Interviewer: How does an antibody grip a surface where a few nonpolar side chains lie among charges of both signs? That is the problem at this site on a DUF4263 domain-containing protein from Rhizobium.

The target sequence is: MERHVRTMLKLREIDRNFKRRSFNDGVYSATFPFVELANDKPVKILKPIYLGQDDPSRILDHGNKWLFTVNRLKQLLPRDIVFAVEGPTGQSSRRRAFQEAIDQFRASDIQVVDATREHELLEAVRS

The starting antibody Fv is: VH: EVQLQQSGAELVKPGASVKLSCKASGYTFTGFRSHWVKQRPGRGLEWIGRINSGNGYIKYNLKFKSKATLTVDKPSSTAYMQLSSLTSEDSAVYYCARGEIEGNYYFDYWGQGTTLTVSS VL: QAVVTQESALTTSPGETVTLTCRSSTGDIDFFYIVNWVQEKPRHLFTGLIGGTDNRKPGVPARFSGSLIGNKAALTITGAQTEDEAIYFCALQHQFPTVFGGGTKLTVL

The two are predicted to dock like this:
């Protein structure tokens, strides 16, 4: 999924605006694959996240990891954070877990976009 | 009960600025978002933006980003929208509406509207 | 920017079931869309009815229900009543901005 997003950004010639960056609060660290910089300051994060795991608990666990990461590092991160998400197909319980995860991202003011729709990704990057 | 009381009607000249208010009662103001909506006759409803009353995070409709400025005052439980460089296109009724942060009710309670008339 | 389309007007009778629909120009409405239904009664009396596609706000009569039907969001009134005469807006968000439909004027005769 990260490779798909990178390929899309390259085709639009906007990938050079985004760099891979790590953030560390002294105890916890995480690396984000797409961080937009303005005057060497982070201003936007784009994070591709796969939430199509084969059972609902794994979907929630993976979503909660990234929700925790953003909340833990919040004072270091830019305010403008976008999760580009690929969700499950089919099962209602996996879809319910997916919906719960993205609702919690939105409650933390994280923008959620469908990673499988290129024009939606571009709109989120530009906004 | 949940109430959103908006400021009174405004009559202003082109080029001026105006600050509209929306006072919330009956709920924990900092636990919700405040949305602003524009209504013109025959043109329906336009979403202007929202502000998280607890953390101050704002999202604007890009159409209004240079026109509107959203703020909150936590002690008074009041949301504000300032509209700048007014033109006749800004004449409308403006609403505030409450939205959940956790959940999907984005417009569950509405203010009564404030009529803004921009007249030369 | 998306265009959100609703029926301009519908007429029903007390006791009948009526369904209002809402469609986005950007594609089929799925669970990435946040769907809200809002009622406007005379003198700019707005209230939310439905959030998250199908979640009825507490205090809203059980005759109101929300769903997805095919590629559209839907508001169904099962057993319409004369006080249901109003304008109904859908509001859709899957990106920013949130976009309102043009509203459906429901007449109950």
């Amino acid at each position: 999924m990260e490779r798909h997003v990178r390929t899309m950004l390259k085709l639009r010639e906007i990938d050079r605006n985004f760099k891979r960056r790590s953030f560390n609060d002294g105890v916890y660290s995480a690396t984000f694959p797409f961080v937009e910089l303005a005057n060497d300051k982070p201003v936007k994060i784009l994070k591709p996240i796969y939430l199509g795991q084969d059972d609902p608990s794994r979907i929630l666990d993976h979503g909660n990891k990234w929700l925790f990461t953003v909340n833990r590092l919040k004072q270091l991160l830019p305010r403008d954070i976008v999760f580009a998400v690929e969700g499950p197909t089919g099962q209602s319980s996996r879809r319910r877990a997916f919906q719960e995860a993205i609702d919690q991202f939105r409650a933390s003011d994280i923008q959620v976009v469908d990673a499988t729709r290129e024009h939606e990704l571009l709109e989120a990057v530009r906004s | 009960e949940v109430q959103l009381q908006q400021s009174g009607a405004e009559l202003v000249k082109p080029g001026a600025s105006v600050k509209l208010s929306c006072k919330a009662s009956g709920y924990t103001f900092t636990g919700f978002r405040s949305h602003w909506v524009k209504q013109r006759p025959g043109r329906g409803l336009e979403w202007i933006g929202r502000i998280n009353s607890g953390n101050g995070y704002i999202k604007y409709n890009l159409k209004f980003k240079s026109k509107a400025t959203l703020t909150v005052d936590k002690p008074s439980s009041t949301a504000y929208m300032q509209l700048s460089s007014l033109t006749s296109e800004d004449s409308a009724v403006y609403y505030c509406a409450r939205g959940e942060i956790e959940g999907n009710y984005y417009f569950d309670y509405w203010g009564q509207g404030t009529t803004l008339t921009v007249s030369s | 920017q998306a265009v959100v389309t609703q029926e301009s007007a519908l007429t029903t009778s007390p006791g009948e079931t009526v369904t209002l629909t809402c469609r986005s120009s950007t594609g089929d409405i799925d669970f990435f869309y946040i769907v809200n239904w809002v009622q406007e009664k005379p003198r700019h009396l707005f209230t939310g009815l439905i959030g998250g596609t199908d979640n009825r706000k507490p205090g809203v009569p059980a005759r109101f229900s929300g769903s997805l039907i095919g590629n559209k969001a839907a508001l169904t009134i099962t057993g319409a009543q004369t006080e249901d005469e109003a304008i109904y807006f859908c509001a859709l968000q899957h990106q920013f901005p949130t976009v309102f439909g043009g509203g459906t004027k429901l007449t109950v005769l």

Designer: It has to cover the nonpolar groups without leaving buried charges unpaired. All structures and effects here come from computation, not experiment. Binder residues carry HC or LC, for heavy or light chain, and unlabelled residues are the target's. Numbering is sequential along each chain.

Interviewer: HC Arg33 forms a salt bridge with Asp109 and hydrogen-bonds to the Arg106 backbone, HC Tyr57 lies against Arg79 and Asp109, and HC Tyr106 grazes Arg106. Characterise the effect of HC R33Y, Y57N and Y106F.

Designer: Very unfavourable: predicted binding suffers badly, and no reliable bound arrangement emerges. Losing the charge pair with Asp109 is a plausible cause, though the substitutions cannot be separated.

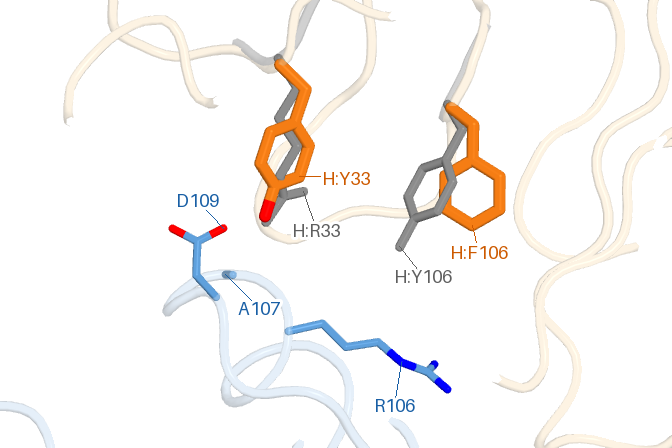
HC R33Y and Y106F are overlaid on the parent's pose, with old side chains gray, new ones orange, and target Arg106, Ala107 and Asp109 blue. Here and below, any dashes link polar atoms that lie close in one sampled model; the description keeps to bonds found in a majority of the models.

Interviewer: HC Ile101 rests on Ala107 and LC Ile34 on Arg106, while HC Lys59 skims Asp80 and Gln111, and LC Asp28 skims Arg117. Does HC K59H and I101L with LC D28A and I34V outperform the parent sequence?

Designer: No, it is predicted to underperform by far. Its placement is uncertain, so contacts cannot explain the loss.

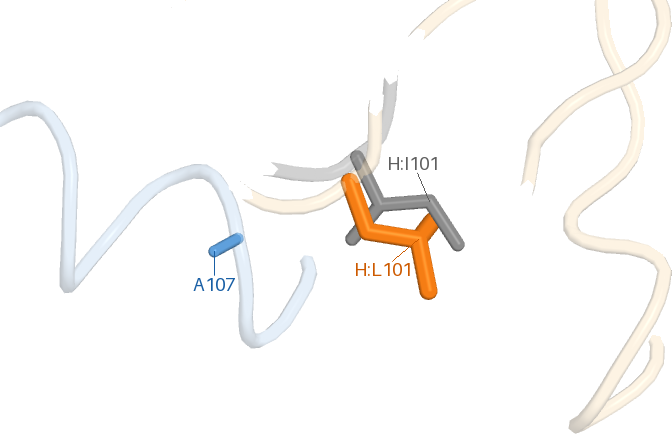
HC I101L is shown beside target Ala107.

Interviewer: LC Phe31 touches Arg95 and Phe98. LC Phe32 sits against Phe98, Val112, Val113 and Asp114, its backbone hydrogen-bonding to Arg106. LC Tyr33 just reaches Arg117, as HC Tyr106 does Arg106. Does HC Y106F with LC F31V, F32W and Y33F hurt binding?

Designer: Yes, predicted binding falls sharply, with no dependable geometry. Tryptophan may be too large for the space LC Phe32 fills.

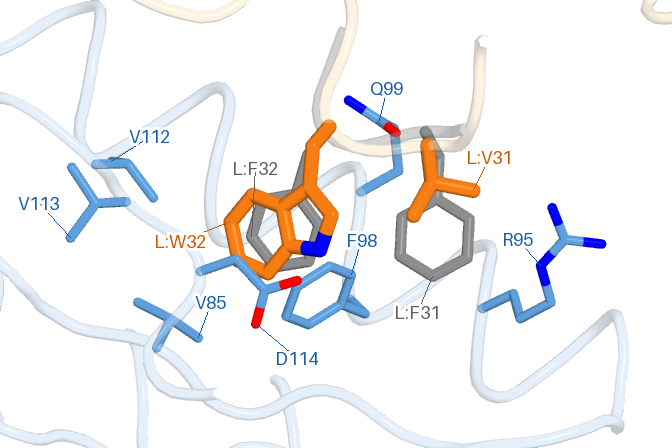
LC F32W and F31V appear with target Val85, Arg95, Phe98 and Val112 to Asp114.

Interviewer: LC Asp30 pairs with Arg117 but lies near the like charge of Asp114, and LC Phe96 leans on Gln111. What is the effect of LC D30E and F96R, with HC Y57W by Arg79 and Asp109 and HC I101V by Ala107?

Designer: Strongly unfavourable in the prediction. The new contacts are unresolved, and no single substitution can be blamed.

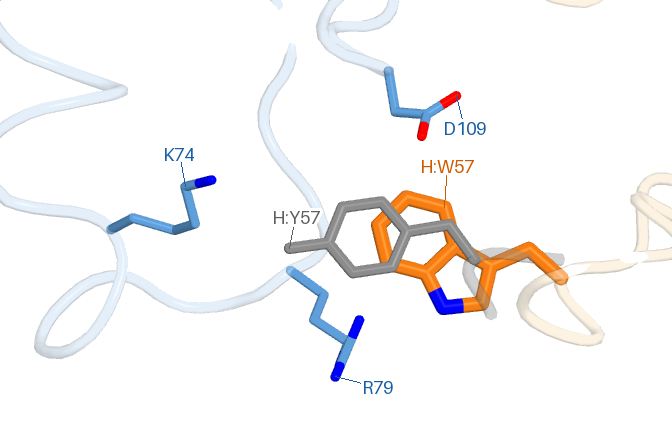
HC Y57W is drawn with target Lys74, Arg79 and Asp109.

Interviewer: HC Asn52 hydrogen-bonds to Asp109, which HC Arg33 and Tyr57 also contact, and HC Asn104 hydrogen-bonds to Asp103. Is it correct that HC R33Q, N52R, Y57Q and N104W beats the parent sequence?

Designer: No, it is computed to be plainly worse, though less drastically. Without a trustworthy structure, I can only suspect disruption of the polar network around these aspartates.

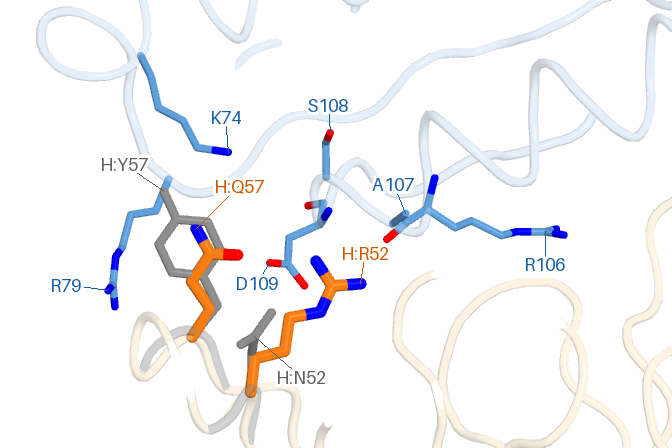
HC N52R and Y57Q are overlaid on the parent's pose near target Arg79, Arg106 and Asp109.

Interviewer: HC Asn55 hydrogen-bonds to Asp109 and, through its backbone, to Arg79. HC Gly56 brushes Arg79, HC Gly31 has no stable contact, and LC Phe96 meets Gln111. Do HC G31S, N55T and G56D with LC F96S hurt?

Designer: Yes, modelled binding is much poorer, and the variant finds no clear placement. Removing the ring over Gln111 might contribute, as might replacing a flexible glycine.

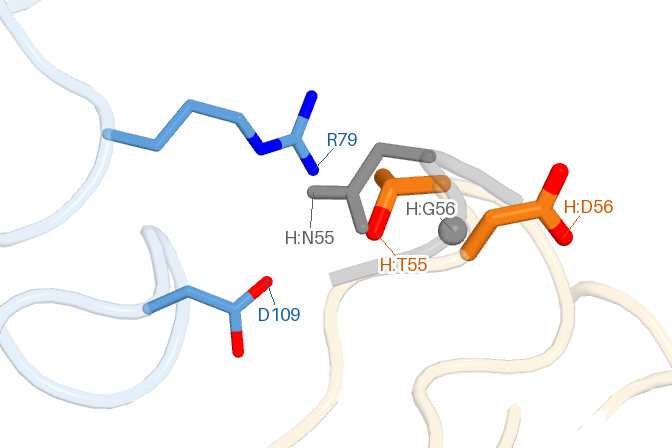
HC N55T and G56D are shown with target Arg79 and Asp109.

Interviewer: How would you characterise HC N55Q and N104Y, replacing the asparagine bonded to Arg79 and Asp109 and the one bonded to Asp103?

Designer: Predicted binding suffers greatly. The bound geometry is unclear, but hydrogen bonds depend on reach and angle, and both substitutions may misplace a polar group.

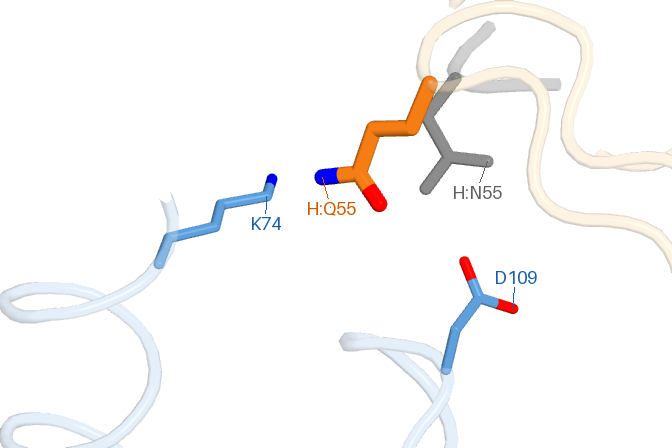
HC N55Q appears beside target Lys74 and Asp109.

Interviewer: LC His94 presses against Glu120 and hydrogen-bonds to it. LC Thr26 grazes Arg117, LC Asp30 pairs with that arginine, and LC Phe96 covers Gln111. Does LC T26A, D30Q, H94Y and F96L outperform the parent sequence?

Designer: No, it is predicted to fall far short, so the starting design remains the parent. No convincing complex forms, possibly because Arg117 and Glu120 both lose their partners.

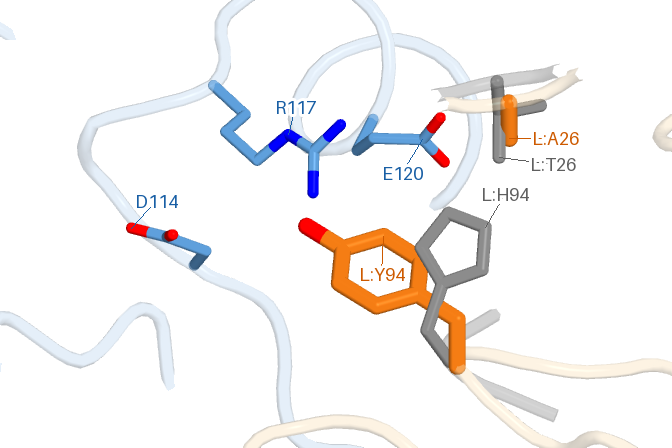
LC H94Y and T26A are drawn with target Asp114, Arg117 and Glu120.

Interviewer: HC Gly103 makes no lasting contact, and LC Phe31 lies on Arg95 and Phe98. Does HC G103S with LC F31I hurt binding?

Designer: No, it helps predicted binding, and both substitutions enter the parent sequence. LC Ile31 sits against Phe98 and Gln99, while HC Ser103 still has no steady partner. Isoleucine may fit this helix better than a flat ring, although the serine could be shaping its own loop.

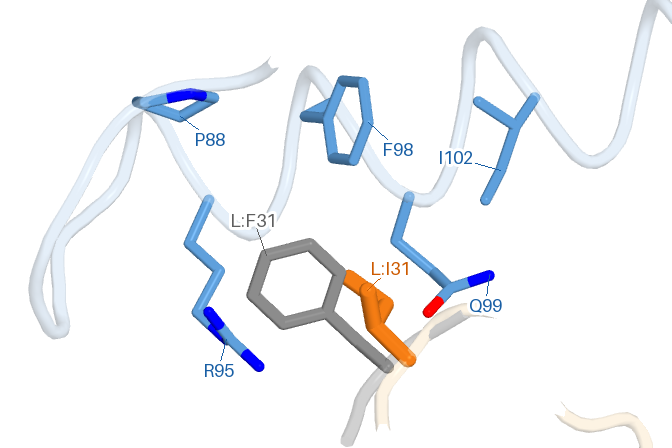
LC F31I is shown with target Arg95, Phe98, Gln99 and Ile102.

Interviewer: In this parent, HC Asn55 hydrogen-bonds to Asp109, while LC Gln93 and Thr98 make no consistent target contact. Characterise HC N55T with LC Q93E and T98W.

Designer: Favourable: predicted binding improves, and all three carry forward. The contacts do not explain it. HC Thr55 only brushes Arg79 and Asp109, neither new LC residue engages the target, and LC Gln95 loses a hydrogen bond to the Ala124 backbone. HC N55T also occurs in a much poorer variant, so context seems to matter.

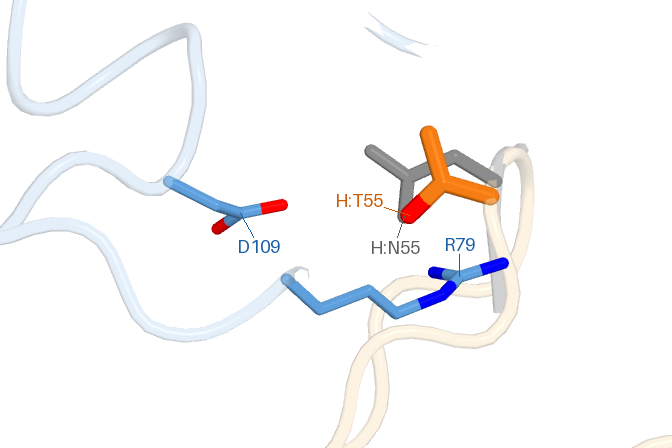
HC N55T appears with target Arg79 and Asp109.

Interviewer: HC Arg50 now forms a salt bridge with Asp109, HC Glu102 skims Ala107, and LC Phe32 nestles among Val85, Phe98 and Val112 to Asp114. Is HC R50E and E102D with LC F32Y better than the parent sequence?

Designer: No, it is expected to bind far worse, and its position is unresolved. Glutamate probably repels Asp109, and tyrosine's hydroxyl may be costly to bury among nonpolar groups.

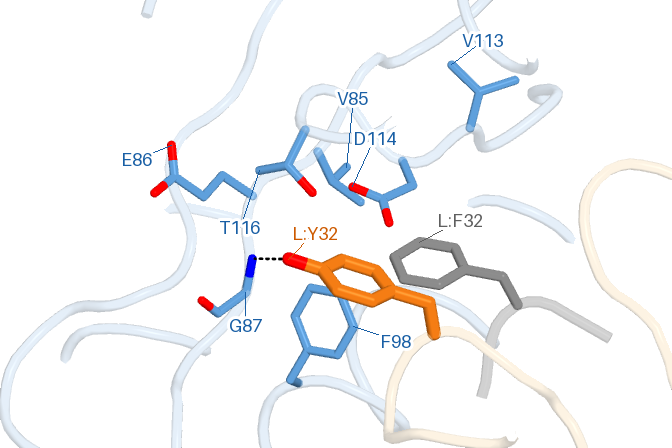
LC F32Y is drawn with target Val85, Phe98, Val113 and Asp114.

Interviewer: HC Asn104 now touches Asp103 only lightly. Does HC N104D hurt, together with LC F32L in that patch around Phe98?

Designer: Yes, the computed loss is large, with no settled binding mode. I suspect repulsion from Asp103, poorer filling of the patch by leucine, or both.

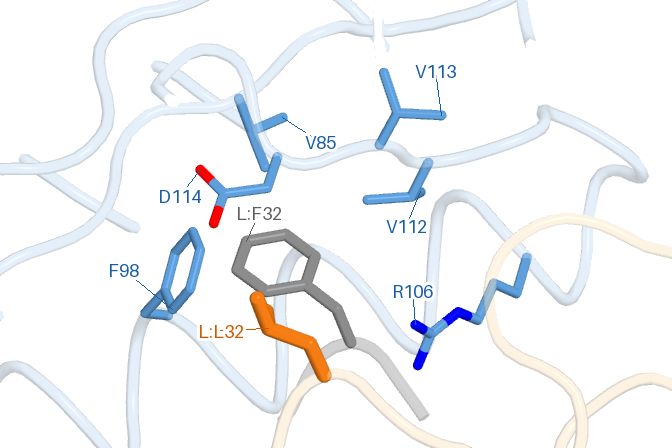
LC F32L is overlaid on the parent's pose among target Val85, Phe98, Arg106 and Val112 to Asp114.

Interviewer: LC Ile31 contacts Phe98, Gln99 and Ile102 beside the LC Phe32 patch, and HC Tyr57 covers Arg79 and Asp109. What is the effect of HC Y57N with LC I31Q and F32L?

Designer: Predicted binding suffers heavily. The new contacts cannot be assigned, but removing two rings and making LC position 31 polar probably sacrifices packing.

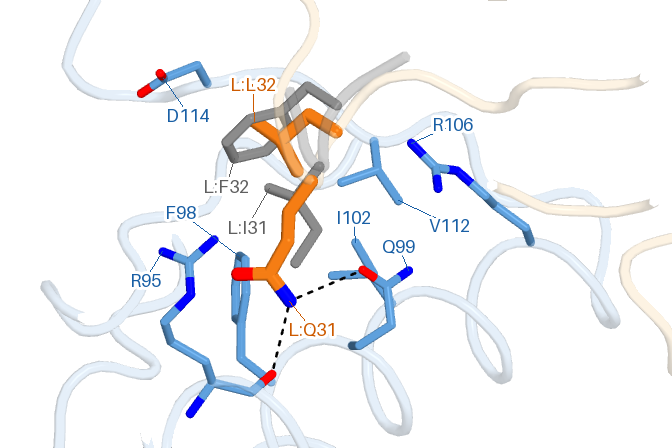
LC F32L and I31Q appear with target Phe98, Gln99, Ile102 and Val112.

Interviewer: HC Gly56 grazes Arg79 and HC Asn104 grazes Asp103, while HC Gly54 and LC Asn55 have no stable target partner. Does HC G54N, G56D and N104R with LC N55E outperform the parent sequence?

Designer: Yes, it is predicted to bind better, and all four are kept. HC Arg104 forms a salt bridge with Asp103 and lies along Gln99. HC Asp56 only skims Arg79, and the other two still lack steady contacts. The new charge pair is the likeliest reason, consistent with poorer variants carrying aspartate, tyrosine or tryptophan there, but no variant isolates it.

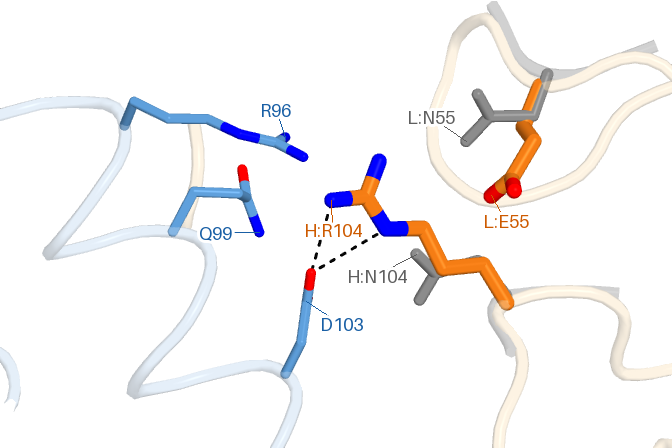
HC N104R and LC N55E are shown with target Arg96, Gln99 and Asp103.

Interviewer: Which design is best overall?

Designer: That one, combining HC G54N, N55T, G56D, G103S and N104R with LC F31I, N55E, Q93E and T98W. It is predicted to be far better than the start, with moderate confidence in its interface.

Its sequence is: VH: EVQLQQSGAELVKPGASVKLSCKASGYTFTGFRSHWVKQRPGRGLEWIGRINSNTDYIKYNLKFKSKATLTVDKPSSTAYMQLSSLTSEDSAVYYCARGEIESRYYFDYWGQGTTLTVSS VL: QAVVTQESALTTSPGETVTLTCRSSTGDIDIFYIVNWVQEKPRHLFTGLIGGTDERKPGVPARFSGSLIGNKAALTITGAQTEDEAIYFCALEHQFPWVFGGGTKLTVL

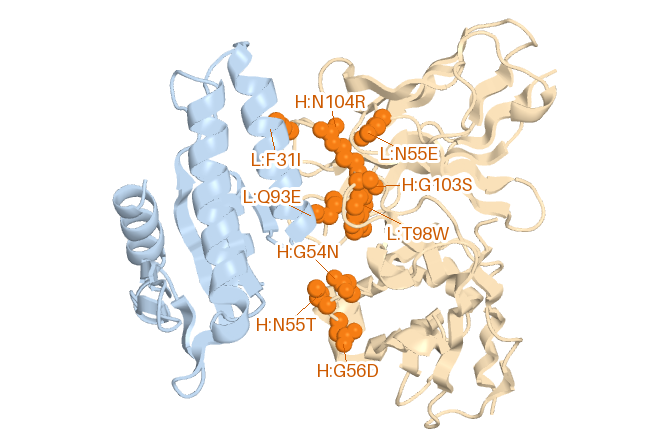
The whole final complex shows the target in pale blue and the binder in pale orange, with side chains that differ from the start as orange spheres.

Interviewer: What does this target want from a binder?

Designer: The predictions favor closely fitted nonpolar side chains around Phe98, namely LC Phe32 and Ile31, and positive partners for the aspartates. HC Arg33 and Arg50 pair with Asp109, supported by a hydrogen bond from HC Asn52, and HC Arg104 pairs with Asp103. Around these, HC Tyr57 covers Arg79, HC Ile101 meets Ala107, LC Ile34 meets Arg106, and LC His94, Gln95 and Phe96 hold the region around Gln111 and Glu120.

They disfavor acidic residues at HC 50 or 104, replacing HC Arg33, HC Tyr57 or LC Phe96, and even conservative changes to LC Phe32. Every variant combines substitutions, so each of these preferences remains an inference.